The starting design is a 92-residue minibinder that rests an N-terminal loop, parts of three helices and a connecting loop against the divalent-cation tolerance protein CutA from Euryarchaeota.

Target sequence: MIIVYTTFPDWESAEKVVKTLLKERLIACANLREHRAFYWWEGKIEEDKEVGAILKTREDLWEELKERIKELHPYDVPAIIRIDVDDVNEDYLKWLIEETKK

Starting design: GRFVSYRELSEEEKREFARELRGSRDEVRRLLRRIIETEDEAEFRRLKSELKRMLSDSEKAEYRAIARQIYRGKLSVFKEVAEDLLRVLNEQ

The predicted pose of the binder on its target:
């Protein structure tokens, strides 16, 4: 399995996108959290709040999921970060595989 | 601070945000119309530096954050915001 991390400007956009990805069976699960973001912008460190999304899916869905997030995401160049998972408990993996069958 | 997108602003807040856009009102309206009308991603990329300057550095942290979120938006999202900003500017 993999985790895919992306961030959104607000809850509405995050919920809309993750619900679409779930309906399309591109992910089994999404965990949403509001967080403080600090980043460089025009030579300054800026702060705002974002909604981070932890998405869980099969490795073989990576390319399709990445392209679908690009299409749905409100940003022109969104962060879409793949995190490879070395191991996971078997029953969770079986559930994840089952829920990502189209 | 309050964590909102442009769409979550009240009408009064949208009017305030629009008043803080940099440039003469005619220059701002012209740029917004250009964004609404363009179907060319390459033209949009060339317009982005003008967009960045128009999206002023407000004294309000939430408006600065919204401006950064708008600037990061894809063309289709930016057209929606530009249409609403132009509406707000014209309703004075």
């Amino acid at each position: 399995m993999i985790i895919v991390y992306t961030t959104f400007p607000d809850w509405e956009s995050a919920e809309k996108v993750v619900k679409t990805l779930l309906k399309e069976r591109l992910i089994a699960c999404a965990n949403l959290r509001e967080h403080r973001a600090f980043y460089w912008w025009e030579g300054k460190i800026e702060e705002d709040k974002e909604v981070g999304a932890i998405l869980k899916t099969r490795e073989d869905l990576w390319e399709e999921l990445k392209e679908r997030i690009k299409e749905l995401h409100p940003y022109d160049v969104p962060a879409i970060i793949r995190i490879d998972v070395d191991d996971v408990n078997e029953d969770y993996l079986k559930w994840l595989i089952e829920e990502t069958k189209k | 601070g309050r964590f909102v997108s442009y769409r979550e602003l009240s009408e009064e807040e949208k009017r305030e945000f629009a008043r803080e856009l940099r440039g003469s009102r005619d220059e701002v309206r012209r740029l917004l119309r250009r964004i609404i009308e363009t179907e060319d991603e390459a033209e949009f990329r060339r317009l982005k530096s003008e967009l960045k300057r128009m999206l002023s550095d407000s004294e309000k942290a939430e408006y600065r954050a919204i401006a950064r979120q708008i600037y990061r938006g894809k063309l289709s999202v930016f057209k929606e915001v530009a249409e609403d900003l132009l509406r707000v500017l014209n309703e004075q």

All structures and changes in binding described here are computed predictions, and none has been checked by measurement.

The binder's N-terminal loop lies beside target D10, E12 and K49. From helix 3, binder K48 and K52 form salt bridges with target D76 and E42, respectively. Helix 4 gathers R68, Y71 and R72 around target W41. Just beyond it, binder K74 and V77 lean on P74 in a target loop. Each trial makes one or two replacements in the baseline, meaning the best design so far, and is compared with it.

Trial 1 changes R to E at position 68 and K to H at position 74. Against the baseline, this variant is predicted to bind far more weakly. Binder R68 normally pairs with target E46 and hydrogen-bonds to Y39, while binder K74 hydrogen-bonds to the target backbone. The variant cannot be placed reliably, so its contacts are unknown. A glutamate facing target E46 would plausibly be repelled, but either replacement could be responsible.

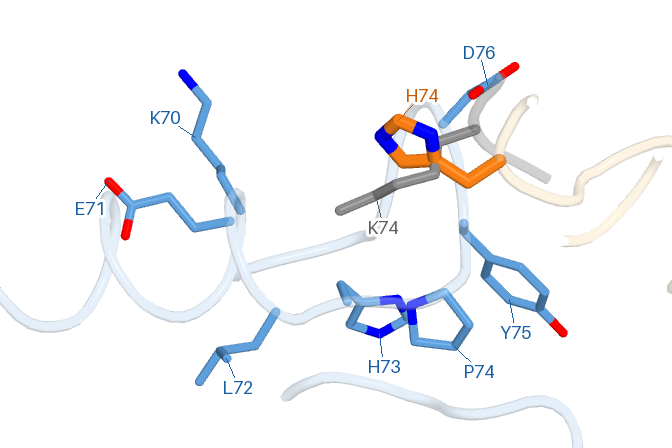
K to H at position 74 near target E71, H73 and P74, with the old side chain gray, the new one orange and target residues blue. These views use one predicted model apiece and draw its polar contacts as dashes; the description keeps to bonds found in a majority of the models.

Trial 2 changes K to Y at position 52 and Y to I at position 71. Predicted binding after these replacements is about the same. Binder Y52 trades the salt bridge with target E42 for packing and hydrogen bonds with both W41 and E42. Binder I71 still touches target W41, and binder F3 adds contacts farther away. The new interactions may simply offset the old, and the baseline stays.

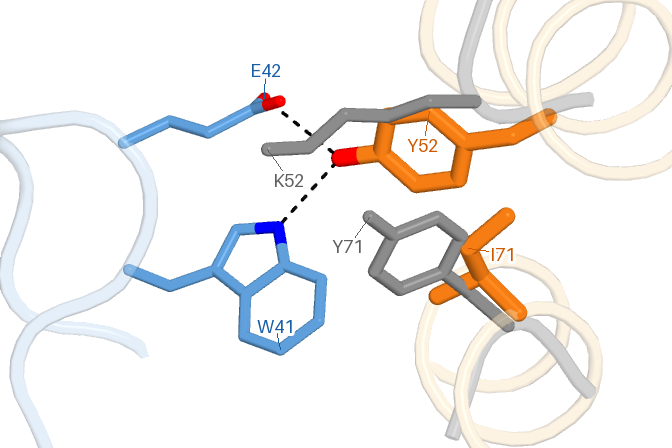
K to Y at position 52 and Y to I at position 71, beside target W41 and E42.

Trial 3 changes F to R at position 3, in the N-terminal loop. Modelled binding resembles that of the baseline, which is kept. The phenylalanine rests against target K49, whereas the arginine only grazes target E34. Since losing the ring costs so little, it probably contributes little in this pose.

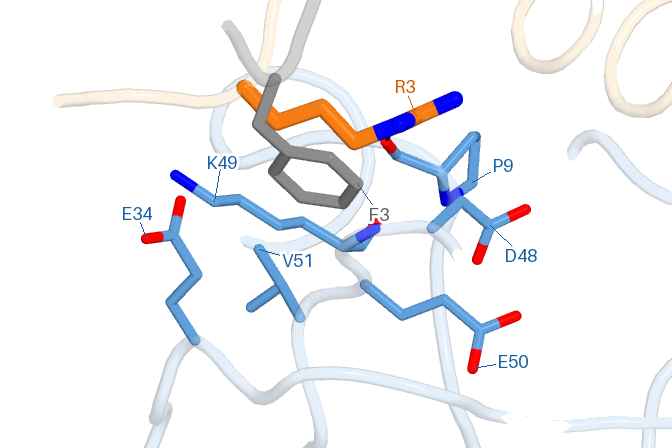
F to R at position 3, near target E34 and K49.

Trial 4 changes E to R at position 8 and Q to Y at position 69. Variant and baseline are predicted to bind about equally. Binder R8 removes a negative charge close to target D10 but hardly reaches E12. Binder Y69 keeps the contact with target P9 and adds packing and a hydrogen bond with D10. The pose shifts, however, and binder S5, K52 and R68 each lose a polar interaction, which may cancel any benefit. Neither replacement is kept.

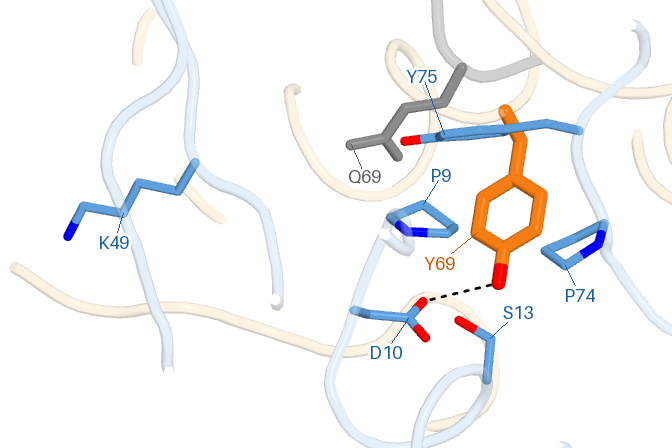
Q to Y at position 69, near target P9 and D10.

Trial 5 changes R to S at position 7 and R to G at position 64. Computed binding afterwards is essentially unchanged, and the baseline stands. Binder S7 offers target E12 a hydrogen bond in place of a salt bridge. In helix 4, R64 only brushes target E46, and glycine makes no lasting contact. Neither arginine appears essential.

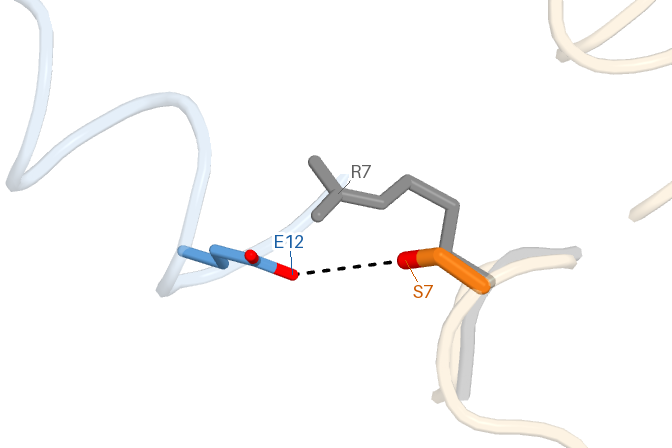
R to S at position 7, beside target E12.

Trial 6 changes F to L at position 3 and E to Y at position 8. Predicted binding surpasses that of the baseline, and both replacements are carried forward. Where F3 touches only target K49, L3 settles among target W11, E34, K49, E50 and V51. Binder Y8 replaces an acid near target D10 with a ring that lies against D10 and E12, and it hydrogen-bonds to E12 and the W11 backbone. A branched side chain may fit the first patch better, and a neutral hydrogen-bond donor may suit the acidic second one, but their shares cannot be separated.

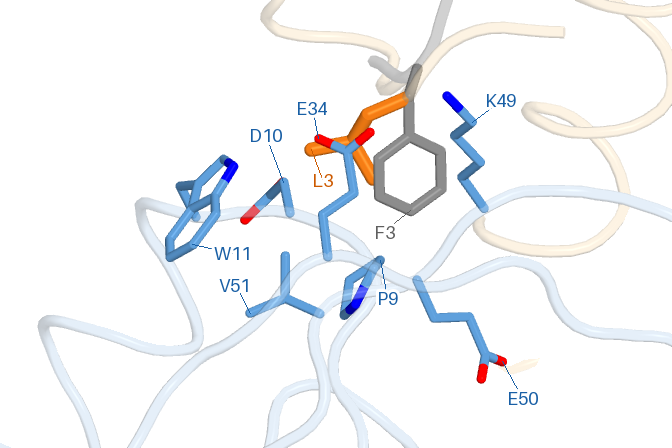
F to L at position 3, among target W11, E34, K49, E50 and V51.

Trial 7 changes R to H at position 7 and R to Q at position 68. Relative to the new baseline, the variant is expected to bind much more weakly, and it is dropped. In this baseline, R7 forms a salt bridge with target D10, which H7 scarcely reaches. Binder Q68 still lies against target Y39 and W41 but lacks the hydrogen bond to Y39 and the salt bridges to E46 and D48. Losing positive charge opposite these acids is a likely cause.

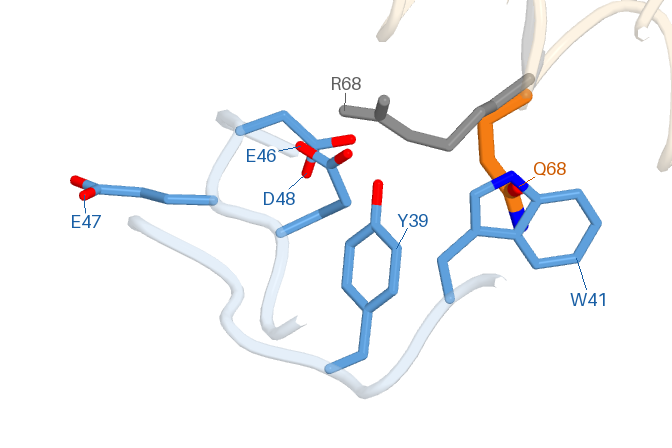
R to Q at position 68, near target Y39, W41, E46 and D48.

Trial 8 changes R to S at position 7 and G to F at position 73. Binding after these replacements is predicted to improve, and the variant becomes the baseline. Binder S7 holds target D10 through a hydrogen bond instead of a salt bridge. In the loop after helix 4, G73 only skims the surface, while F73 lays its ring against target P74 and Y75. Proline and tyrosine are good partners for an aromatic ring, so this packing could explain the gain, although F73 is not tested alone.

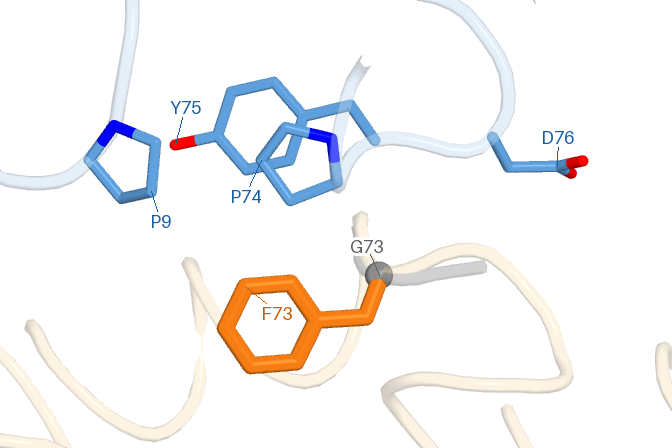
G to F at position 73, beside target P74 and Y75.

Trial 9 changes K to F at position 52, in helix 3. Modelled binding exceeds that of the baseline, so F52 is kept. The lysine's salt bridge with target E42 gives way to packing against target W41. This replacement stands alone and can take the credit. Covering a tryptophan is probably worth more than a salt bridge that competes with water. Tyrosine also reaches W41 in trial 2 without a net gain, but it carries a hydroxyl and comes with a second replacement.

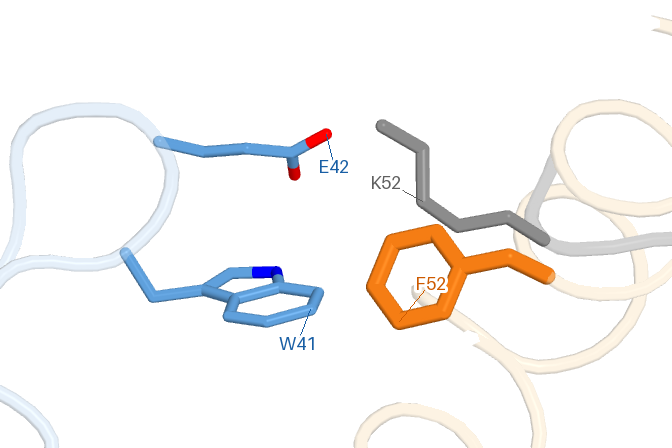
K to F at position 52, beside target W41 and E42.

Trial 10 changes R to E at position 45 and Y to Q at position 71. The variant is predicted to bind far less tightly than the baseline and is set aside. Binder Q71 touches and hydrogen-bonds to target W41, but offers less nonpolar surface than tyrosine. Position 45 has no stable target contact in either form, yet nearby binder K48 loses its salt bridge with target D76. The missing ring, an indirect effect of the charge reversal, or both could be responsible.

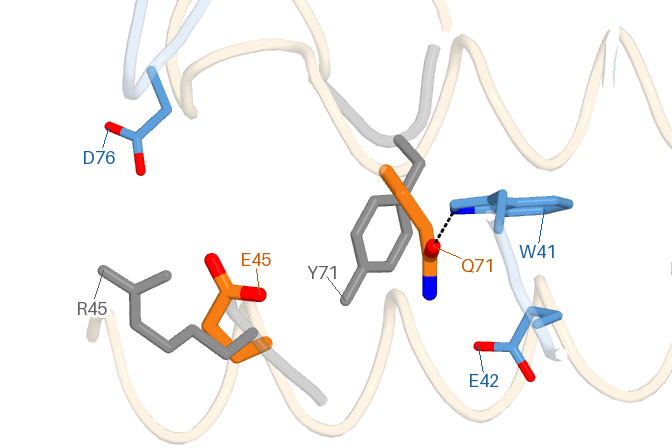
Y to Q at position 71 and R to E at position 45, with target W41, E42 and D76.

Trial 11 changes V to F at position 4 and S to R at position 5. Computed binding is sharply reduced, so the baseline stays. Binder F4 reaches target P9, D10, S13 and P74, where valine only grazes P9. Binder R5 abandons the serine's hydrogen bond to target D10 and pairs with D48. Meanwhile binder G1, L3 and S7 each lose a contact, suggesting that the larger side chains pull the loop out of place.

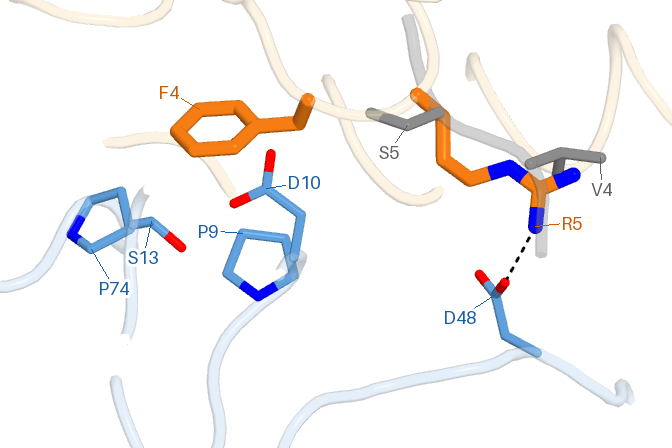
V to F at position 4 and S to R at position 5 near target P9, D10 and D48, with the old binder laid onto the new pose.

Trial 12 changes only S to R at position 5. Predicted binding trails the baseline by a wide margin, and serine is retained. The arginine lies against target P9, D10 and K49 and hydrogen-bonds to the backbone of P9 and K49. The hydrogen bond to D10 is gone, however, and binder Y8 loses its packing with target E12. R5 alone is thus enough for a large loss, probably because this spot needs a small polar residue.

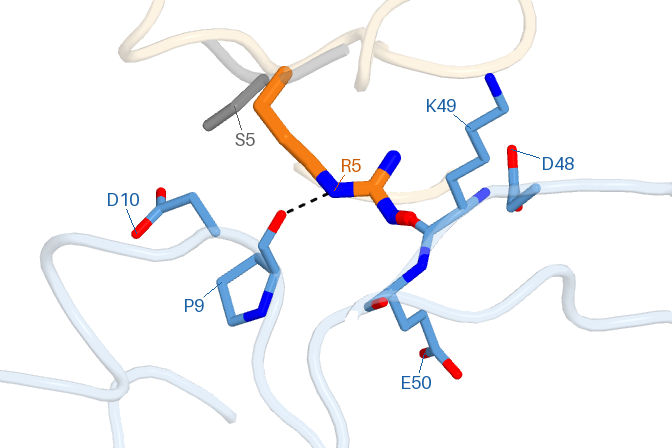
S to R at position 5, near target P9, D10 and K49.

Trial 13 changes R to L at position 68 and Q to M at position 69. Compared with the baseline, the variant is modelled as a much weaker binder and is discarded. Binder M69 touches target P9 just as glutamine does. Binder L68 retains packing with target W41 and E46, but cannot form the salt bridges or the hydrogen bond to target Y39. Together with trial 7, this suggests that packing alone is not enough at position 68.

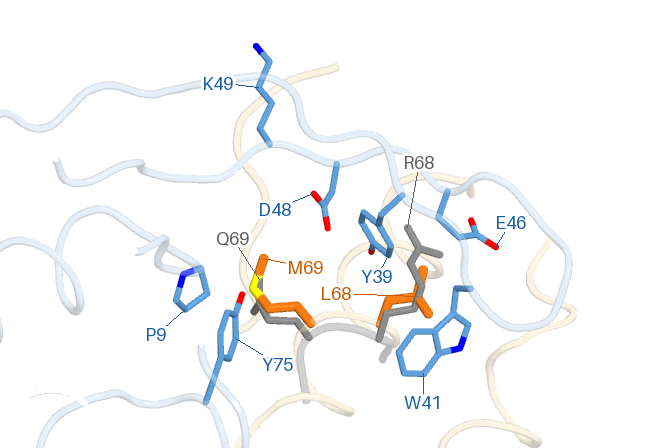
R to L at position 68 and Q to M at position 69, near target P9, Y39, W41 and E46.

Trial 14 changes L to F at position 3 and S to L at position 5. Predicted binding falls steeply, and neither replacement is kept. Binder F3 leaves the leucine's site around target W11 and K49 and lands on target P74. Binder L5 has no hydroxyl to offer target D10 and makes only glancing contact. Binder S7 and Y8 also lose hydrogen bonds, so the whole loop appears to be unseated.

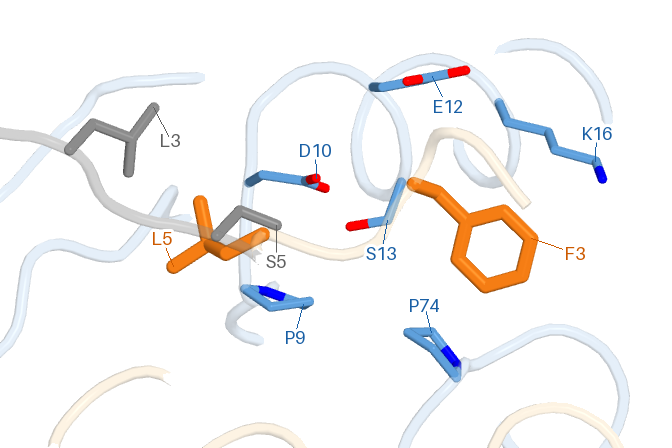
L to F at position 3 and S to L at position 5 near target P9, D10 and P74, with the old binder laid onto the new pose.

Trial 15 changes K to Y at position 74. Computed binding falls far short of the baseline, so lysine stays. The backbone-to-backbone hydrogen bond with target P74 survives, as does contact with D76. Lost are the packing on P74 and the hydrogen bonds to the backbone of target E71 and H73. Lysine's flexible, charged tip probably suits the carbonyls at the end of this target helix in a way that a rigid ring cannot.

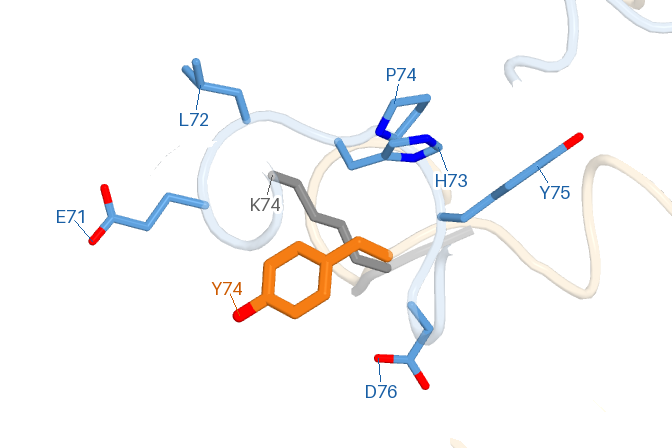
K to Y at position 74, near target E71, H73, P74 and D76.

Trial 16 changes G to W at position 1 and S to R at position 7. Binding after this pair is predicted to be reduced, and the baseline holds. Binder W1 keeps the backbone hydrogen bond to target K49 and adds packing with E47 and D48. Binder R7 exchanges a hydrogen bond for a salt bridge with target D10 and also touches E12. These contacts look favorable and do not explain the loss.

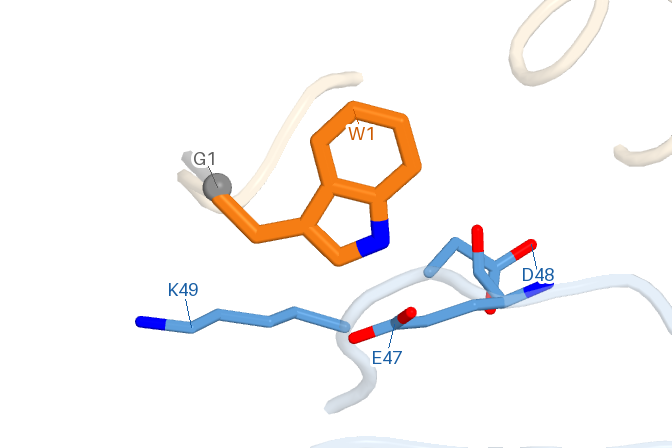
G to W at position 1, beside target E47, D48 and K49.

Trial 17 changes S to N at position 5 and Y to H at position 71. Modelled binding lags far behind the baseline, and the variant is dropped. Binder N5 still hydrogen-bonds to target D10, but binder G1, L3 and S7 each lose a contact. Binder H71 loses the tyrosine's packing with target W41 and finds no stable partner. A crowded loop and a less covered tryptophan are both plausible causes.

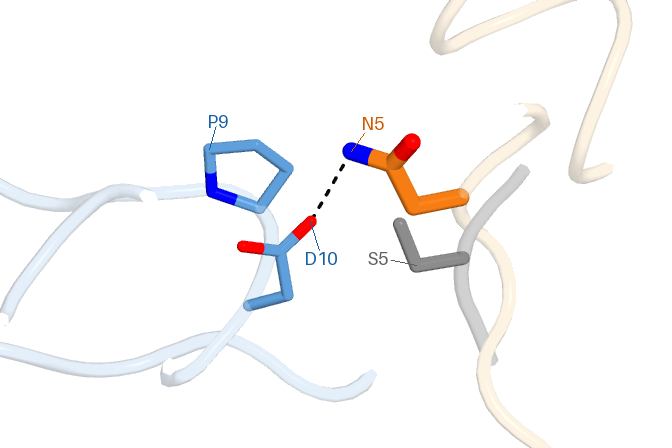
S to N at position 5, beside target P9 and D10.

The best design overall comes from trial 9 and is predicted to bind far better than the start, with a confidently modelled interface. It carries F to L at position 3, R to S at position 7, E to Y at position 8, K to F at position 52 and G to F at position 73.

Final design: GRLVSYSYLSEEEKREFARELRGSRDEVRRLLRRIIETEDEAEFRRLKSELFRMLSDSEKAEYRAIARQIYRFKLSVFKEVAEDLLRVLNEQ

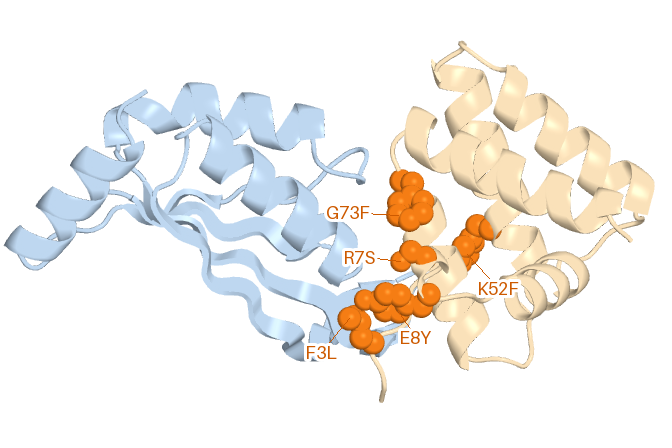
The final complex, with the target pale blue, the binder pale orange and side chains that differ from the start as orange spheres.

The predictions favor a binder that covers this target's rings with aromatic side chains: F52 and Y71 against target W41, and F73 against target P74 and Y75. Around them, they favor long, positive side chains, with R68 reaching target Y39, E46 and D48, and K74 meeting the target backbone at E71 and H73. In the N-terminal loop, they favor leucine at position 3 beside target W11, small hydrogen-bonding serines at positions 5 and 7 for target D10, and tyrosine at position 8 against target D10 and E12. The evidence is most direct for binder S5, F52 and K74, where single replacements isolate the effect. The predictions argue against enlarging position 5, removing the positive charge at 68 or 74, and putting a smaller polar residue at 71. Although this surface is acidic, adding arginine to the N-terminal loop brings no predicted gain, so fit appears to matter more there than charge.